The target was nuclear transport factor 2.

Target sequence: MADFNAIAQQFVQFYYQTFDGNRAGLAGLYRDQSMLTFETSSVQGVTAITEKLSTLPFQKVQHQIATFDAQPSSGDGIVVLVTGALLVDEEQKPMNYTQCFKLQPDGAGSYFVLNDVFRLIYSAQ

Starting minibinder sequence: NLLLRRLRRARSSTKDQVAFNRHKIQNNPPGSKDAKRYERKLRRAKRRLKRLERQVKRAEAEVRRNQ

Predicted complex (target, then binder):
Amino acid sequence: MADFNAIAQQFVQFYYQTFDGNRAGLAGLYRDQSMLTFETSSVQGVTAITEKLSTLPFQKVQHQIATFDAQPSSGDGIVVLVTGALLVDEEQKPMNYTQCFKLQPDGAGSYFVLNDVFRLIYSAQ
Amino acid sequence: NLLLRRLRRARSSTKDQVAFNRHKIQNNPPGSKDAKRYERKLRRAKRRLKRLERQVKRAEAEVRRNQ
Repeated sequence: MADFNAIAQQFVQFYYQTFDGNRAGLAGLYRDQSMLTFETSSVQGVTAITEKLSTLPFQKVQHQIATFDAQPSSGDGIVVLVTGALLVDEEQKPMNYTQCFKLQPDGAGSYFVLNDVFRLIYSAQ
Repeated sequence: NLLLRRLRRARSSTKDQVAFNRHKIQNNPPGSKDAKRYERKLRRAKRRLKRLERQVKRAEAEVRRNQ
């Protein structure tokens, strides 16, 4: 059995480095069956997902990971949960977020993102 | 349709701006300088979103008439 935790850690590091550096580079991680939910919308397929990422309302972004969890899942997949902080543009106060990935084997010894759910976290006040 | 695509992209971006500003308001003390700044940004983004929704509706209707 592959080390699902190491795989998920490497994926998350690559994902956010690419997202923060040039998020157009994430297109290869998605497939036509992939689905992304980003706060206000849900889209499916690599074209729609890439378009959604290109319309996000920031130029500079930094993801700061606070917590990370991974579990093996169906289809030899891996469920990944991240909590952290998102710092956009010149803002000094980050926004808290959570993001869930379902990684699926691609049949060539790697993984693609089958599901991707991003939510901002609001304080309970 | 190039106009419709541009309008939908602007709508998507503006929806996220609304969410970001709501988040920032909630995570600052009520009545603080920062909360008031984000409240103004939220109101502006909501007005722009309403305008974009109408523009998208109009553009979609035009595409249907021309098919």

Structures and outcomes alike were computed rather than measured, with each effect judged by comparing one predicted interface against another.

## Variant 1: Lys24Tyr

Lys24, in the binder's first helix, lay against the target's Glu91 and Met95 and formed a salt bridge with the glutamate. With tyrosine in its place, the variant came out ahead of the starting design in the prediction. It became the parent, the running best on which further substitutions were made.

Tyr24 kept both neighbors without the salt bridge. The binder's His23 gained packing and a backbone hydrogen bond with target Asn96, and its Tyr38 settled against Glu91. A broad ring probably suited the surface around Met95 better than a flexible, charged chain.

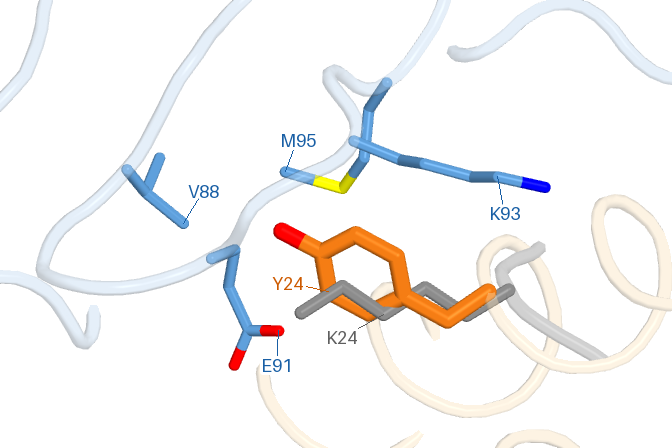
Lys24Tyr, with the old side chain in gray, the new one in orange, and the target's Val88, Glu91, Lys93 and Met95 in blue. In every panel, a dashed line is a polar contact in that particular model; the discussion ignores those that don't recur across predictions.

## Variant 2: Tyr38Ile

Isoleucine replaced Tyr38, which reached from the binder's second helix to rest on target Glu91 and hydrogen-bond to it. The prediction put this variant behind the parent, so tyrosine stayed. Ile38 had no consistent contact with the target, suggesting that a short, branched side chain could not span the gap.

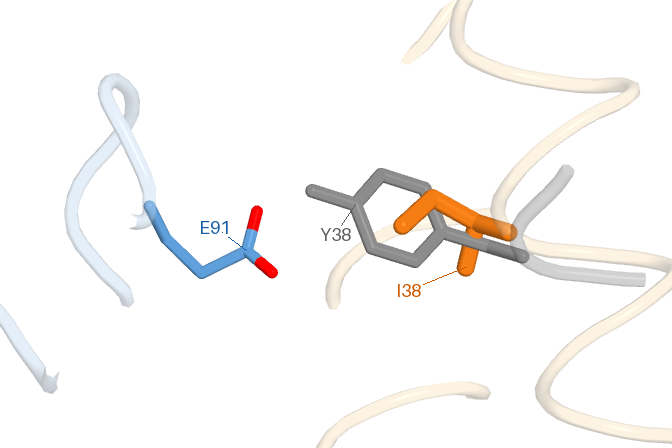
Tyr38Ile beside the target's Glu91.

## Variant 3: Ser12Asp and Gln26Ser

Two residues of the binder's first helix changed together. Ser12, hydrogen-bonded to the target's Lys52 and Thr55, became aspartate, while Gln26, resting on target Tyr122, became serine. The pair came out about level with the parent and was not kept.

Asp12 only grazed Lys52, and binder Arg9 lost its hydrogen bond to target Ser54, but Ser26 still met Tyr122. The lost hydrogen bonds appeared dispensable, although the two substitutions could have offset each other.

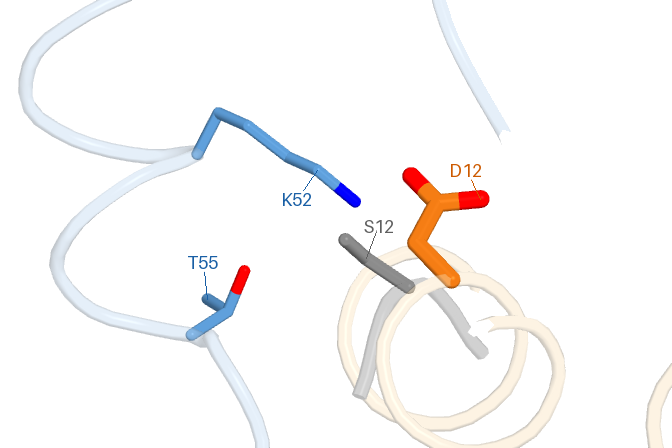
Ser12Asp with the target's Lys52 and Thr55.

## Variant 4: Tyr24Leu

The binder's Tyr24, which lay against the target's Glu91 and Met95, was changed to leucine. Neither design led in the prediction, and the parent was retained.

Leu24 touched Met95 and target Lys93, and the binder's Asn28, Asp34 and Tyr38 also closed in on that lysine. Since leucine served about as well as tyrosine, nonpolar bulk next to Met95 probably mattered more than an aromatic ring.

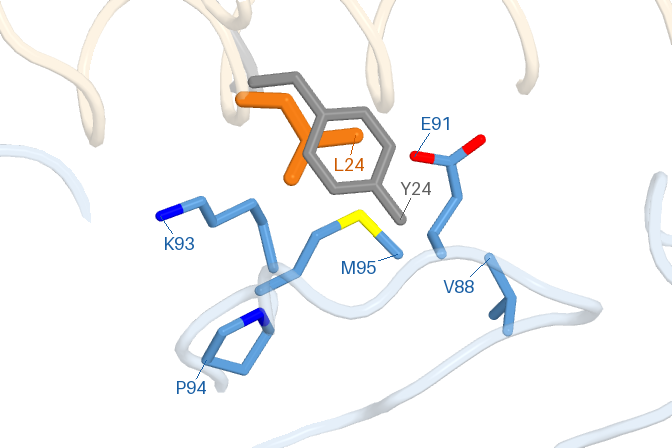
Tyr24Leu among the target's Val88, Glu91, Lys93, Pro94 and Met95.

## Variant 5: Phe20Leu

Phe20, in the binder's first helix, sat in a hydrophobic patch formed by the target's Phe38, Pro57, Phe58, Met95 and Leu120. Leucine here came out behind the parent and was dropped.

Leu20 reached only Met95, and binder His23 lost its contacts with target Asn96. Hydrophobic character alone seemed insufficient, as leucine lacked the length and flat face that let phenylalanine cover the patch.

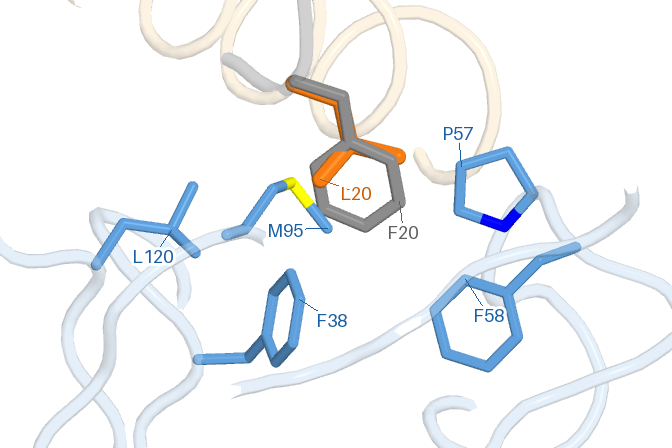
Phe20Leu with the target's Phe38, Pro57, Phe58, Met95 and Leu120.

## Variant 6: Ser12Thr

This substitution added a methyl group to binder Ser12, the hydrogen-bond partner of the target's Lys52 and Thr55. The variant fell behind in the prediction, and serine remained.

Thr12 leaned on Lys52 but made neither hydrogen bond. That loss alone did not explain the result, because the Asp12 variant had also lost them and stayed level. Threonine's branching next to the backbone, generally unfavorable in a helix, may have contributed.

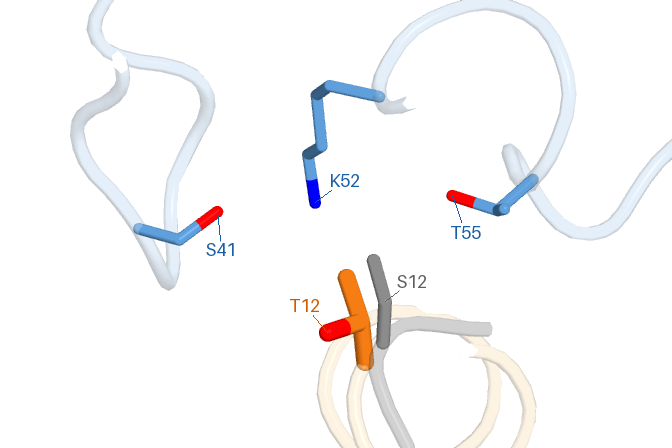
Ser12Thr near the target's Ser41, Lys52 and Thr55.

## Variant 7: Tyr38Phe

Binder Tyr38 both touched and hydrogen-bonded to target Glu91, and the change to phenylalanine removed its hydroxyl. The result was roughly a tie, leaving the parent in place. The ring still rested on Glu91, which suggested that the hydrogen bond was optional as long as some contact survived.

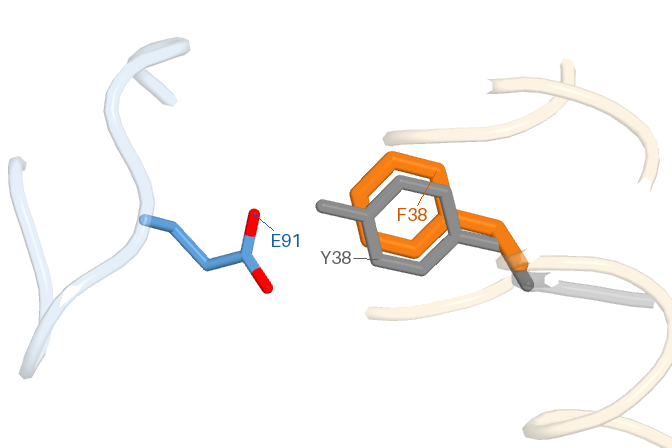
The binder's Tyr38Phe substitution beside target Glu91.

## Variant 8: Phe20Pro

Proline took the place of binder Phe20, whose ring covered the target's hydrophobic patch around Phe58 and Met95. This variant came out far behind and was discarded.

The binder could not be placed reliably on the target, so no new contacts could be assigned. Proline probably did two kinds of damage, removing the aromatic anchor and disturbing the helix with a backbone nitrogen unable to donate a hydrogen bond.

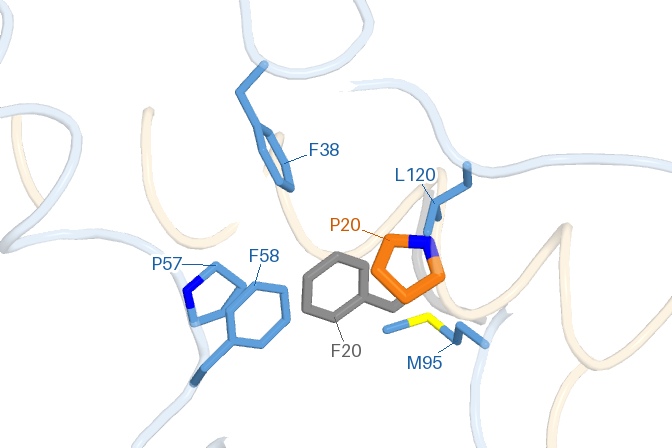
Phe20Pro with the target's Phe38, Pro57, Phe58, Met95 and Leu120.

## Variant 9: Arg5His

Near the start of the binder's first helix, Arg5 formed a salt bridge with target Glu51. Histidine at this position finished about even with the parent and was not carried forward.

His5 hydrogen-bonded to Glu51, and binder Gln26 gained a contact with target Ser123. At this end of the interface, a polar partner for the glutamate was apparently enough.

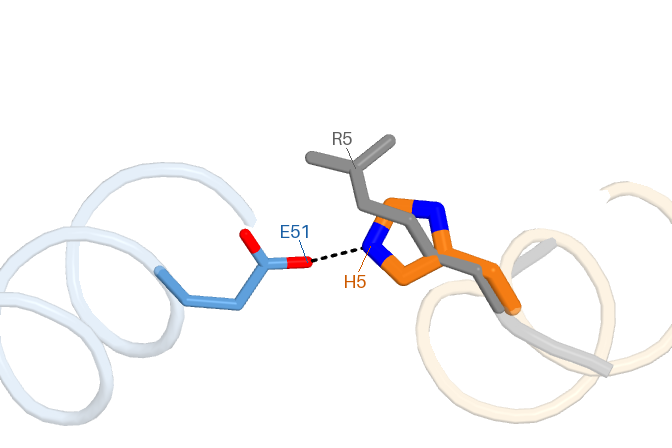
Arg5His opposite the target's Glu51.

## Variant 10: Gln26Arg and Tyr38His

Arginine replaced binder Gln26, which lay on target Tyr122, and histidine replaced binder Tyr38, the partner of target Glu91. Together they made no appreciable difference in the prediction, and the parent stood.

Arg26 still lay on Tyr122, and His38 hydrogen-bonded to Glu91. Each new residue took over a role of the old one, which plausibly explained the tie.

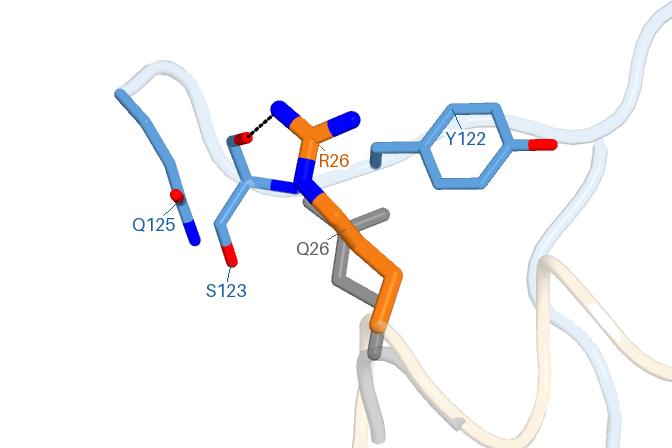
Gln26Arg with the target's Tyr122, Ser123 and Gln125.

## Variant 11: Asp16Leu and His23Gln

In the binder's first helix, Asp16 touched the target's Phe38 and Pro57 and formed a salt bridge with its Lys52. Binder His23 nestled among the target's Met95, Asn96, Leu120 and Tyr122, hydrogen-bonding to the backbone of Asn96 and Ile121. Changing them to leucine and glutamine, respectively, left the variant far behind, and neither substitution was kept.

The prediction gave no dependable arrangement of the complex. Loss of the salt bridge, of the histidine's fit, or of both could have been responsible.

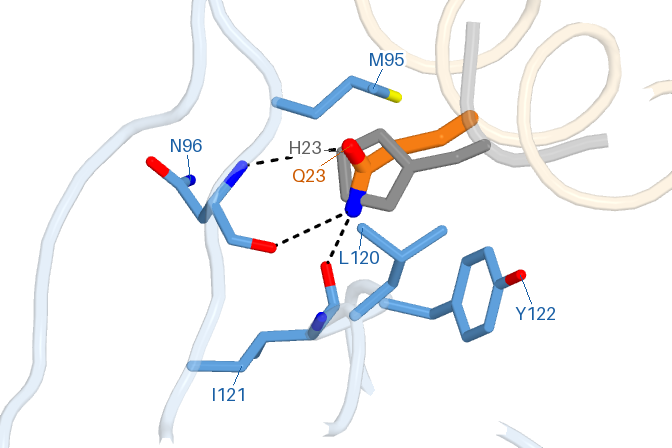
His23Gln among the target's Met95, Asn96, Leu120, Ile121 and Tyr122.

## Variant 12: Phe20Val

Binder Phe20, in contact with the target's Phe38, Pro57, Phe58, Met95 and Leu120, was next changed to valine. The variant trailed the parent by a wide margin and was set aside.

Val20 retained only Phe58 and Met95, and binder His23 no longer packed against target Asn96. New hydrogen bonds from the binder's Tyr24 and Asn27 to the target backbone, at Lys93 and Ser123 respectively, did not compensate. Valine, smaller than leucine and less suited to a helix, probably lost more for both reasons.

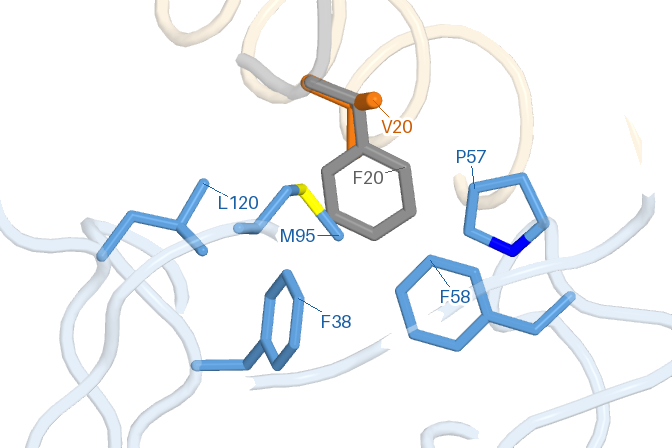
Phe20Val with the target's Phe38, Pro57, Phe58, Met95 and Leu120.

## Variant 13: His23Arg

Arginine was substituted for binder His23, which fitted against the target's Met95, Asn96, Leu120 and Tyr122 and bonded to the nearby backbone. In the prediction it came out far behind, so histidine stayed.

Arg23 touched Leu120 and formed a salt bridge with target Glu39, but it lost the backbone bonds and brought its positive charge close to target Arg119. Farther away, the binder's Arg5 lost its salt bridge to target Glu51, and its Arg9 lost the hydrogen bond to target Ser54. Poor fit and charge repulsion likely outweighed the new ion pair.

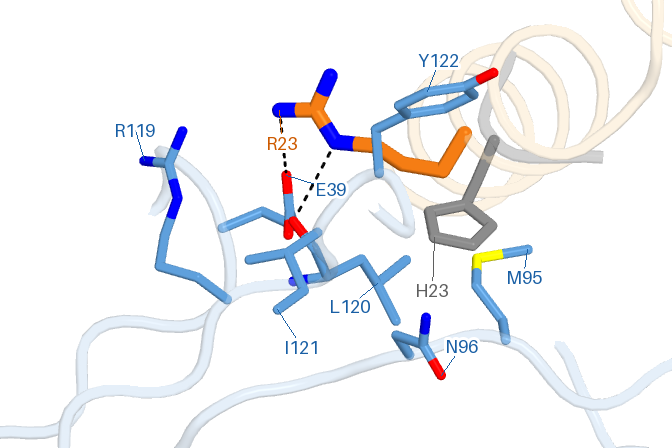
His23Arg with target residues including Glu39, Asn96, Arg119 and Leu120.

## Variant 14: Ala19Ile and Asn27Leu

Isoleucine and leucine replaced Ala19 and Asn27 in the binder's first helix. Ala19 had made a backbone hydrogen bond with target Tyr122, while Asn27 had only brushed the target's Lys93, Pro94 and Asn96. The double substitution came out ahead in the prediction and became the new parent.

Ile19 lay against target Glu39, and Leu27 met Lys93 through packing and a backbone hydrogen bond. Binder Ser13 gained packing with target Thr55, whereas binder His23 gave up its packing with Asn96 and its bond to the backbone of target Ile121. The larger nonpolar surfaces probably covered the hydrocarbon stems of Glu39 and Lys93, though neither substitution could be credited alone.

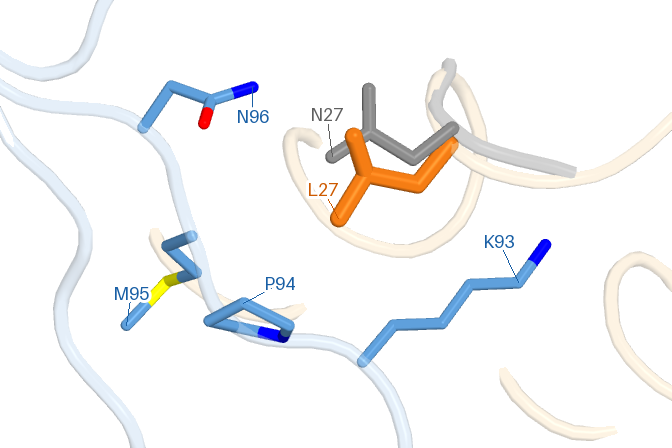
Asn27Leu beside the target's Lys93, Pro94, Met95 and Asn96.

## Variant 15: Ser13His and His23Glu

Binder Ser13, hydrogen-bonded from the first helix to the backbone of target Thr55, became histidine. Binder His23, still touching the target's Met95, Leu120 and Tyr122 and bonded to the Asn96 backbone, became glutamate. This combination landed behind the new parent and was dropped.

His13 kept the Thr55 bond and added contact with target Pro57, while Glu23 held only Met95 and Tyr122. The contacts pointed to position 23 as the likelier cause, but the substitutions were not tested separately.

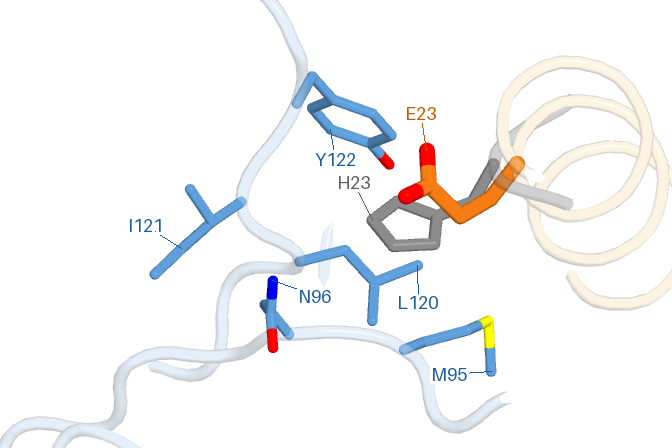
His23Glu among the target's Met95, Asn96, Leu120, Ile121 and Tyr122.

## Variant 16: His23Leu

Leucine replaced binder His23, which combined packing against the target's Met95, Leu120 and Tyr122 with a hydrogen bond to its Asn96 backbone. The variant came out behind, and the parent was unchanged.

Leu23 preserved that packing but could not form the hydrogen bond, and binder Ser13 lost its packing with target Thr55. The site therefore seemed to prefer a compact side chain that also offered a polar group to the target backbone.

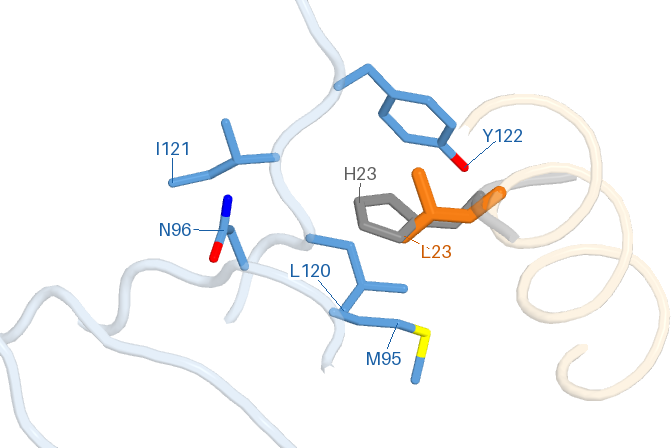
His23Leu with the target's Met95, Asn96, Leu120, Ile121 and Tyr122.

## Variant 17: Tyr38Lys

Binder Tyr38, resting on and hydrogen-bonded to target Glu91, was exchanged for lysine. The prediction placed the two designs about level, and tyrosine was retained.

Lys38 formed a salt bridge with Glu91. Tyrosine, phenylalanine, histidine and lysine all reached this glutamate and were tolerated, unlike isoleucine, so reach appeared to count for more than the kind of interaction.

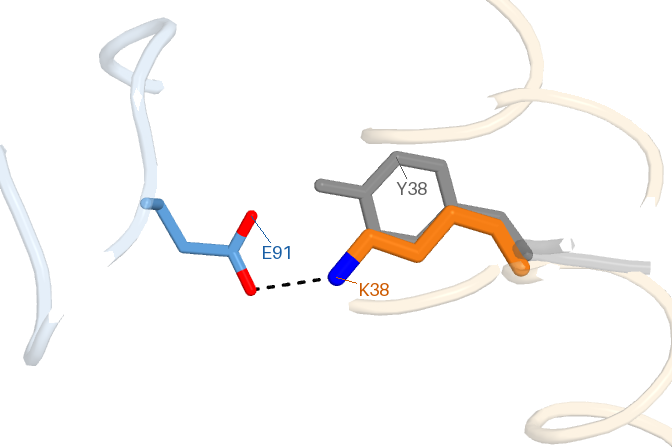
Tyr38Lys opposite the target's Glu91.

## Variant 18: Gln26Ala

Binder Gln26, lying against target Tyr122, was trimmed to alanine. The variant came out neither ahead nor behind and was not adopted. Ala26 still touched Tyr122, as serine and arginine had, implying that the contact needed little beyond the atoms nearest the backbone.

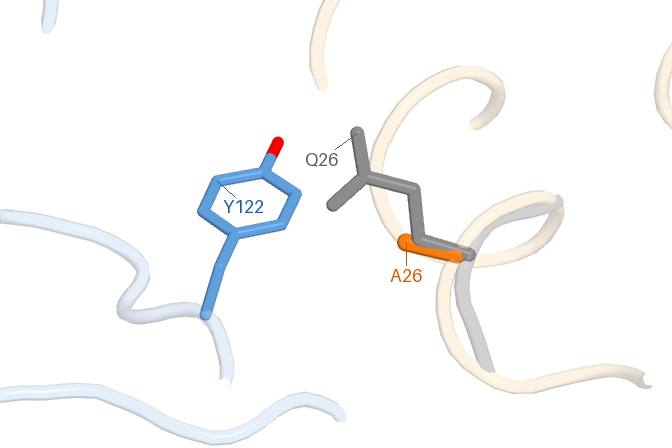
Gln26Ala beside the target's Tyr122.

## The best design and the target's preferences

The best design in the series was variant 14, which carried Ala19Ile, Lys24Tyr and Asn27Leu. It came out far ahead of the starting design in the prediction, and its interface was modelled with confidence.

Final sequence: NLLLRRLRRARSSTKDQVIFNRHYIQLNPPGSKDAKRYERKLRRAKRRLKRLERQVKRAEAEVRRNQ

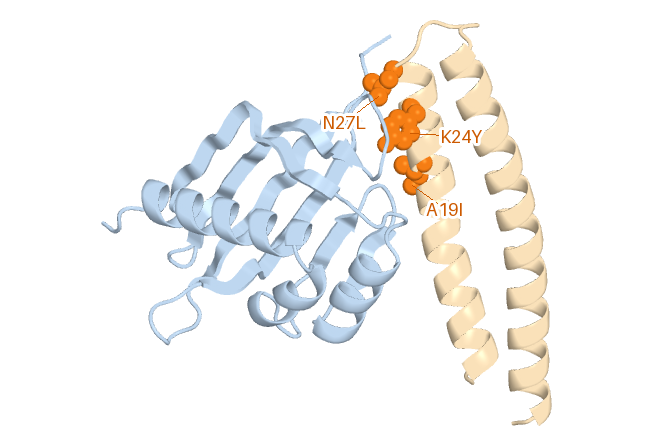
The whole final complex, with the target in pale blue, the binder in pale orange, and side chains that differ from the start as orange spheres.

The predictions favored an interface centered on the binder's Phe20 and His23. Position 20 called for a large aromatic ring spanning the target's Phe38, Pro57, Phe58, Met95 and Leu120. Position 23 did best with histidine, which packed against the target while hydrogen-bonding to its Asn96 backbone.

Around that center, they favored tyrosine or leucine at binder position 24, the pair Ile19 and Leu27, and a side chain at position 38 able to reach target Glu91. Binder positions 5 and 26 tolerated the substitutions tried, while the importance of Asp16 remained unresolved because it was never changed alone.

The predictions disfavored smaller aliphatic residues or proline at binder position 20, threonine at 12 and isoleucine at 38. They also went against every variant that replaced His23, by a wide margin when arginine brought a positive charge near the target's Arg119.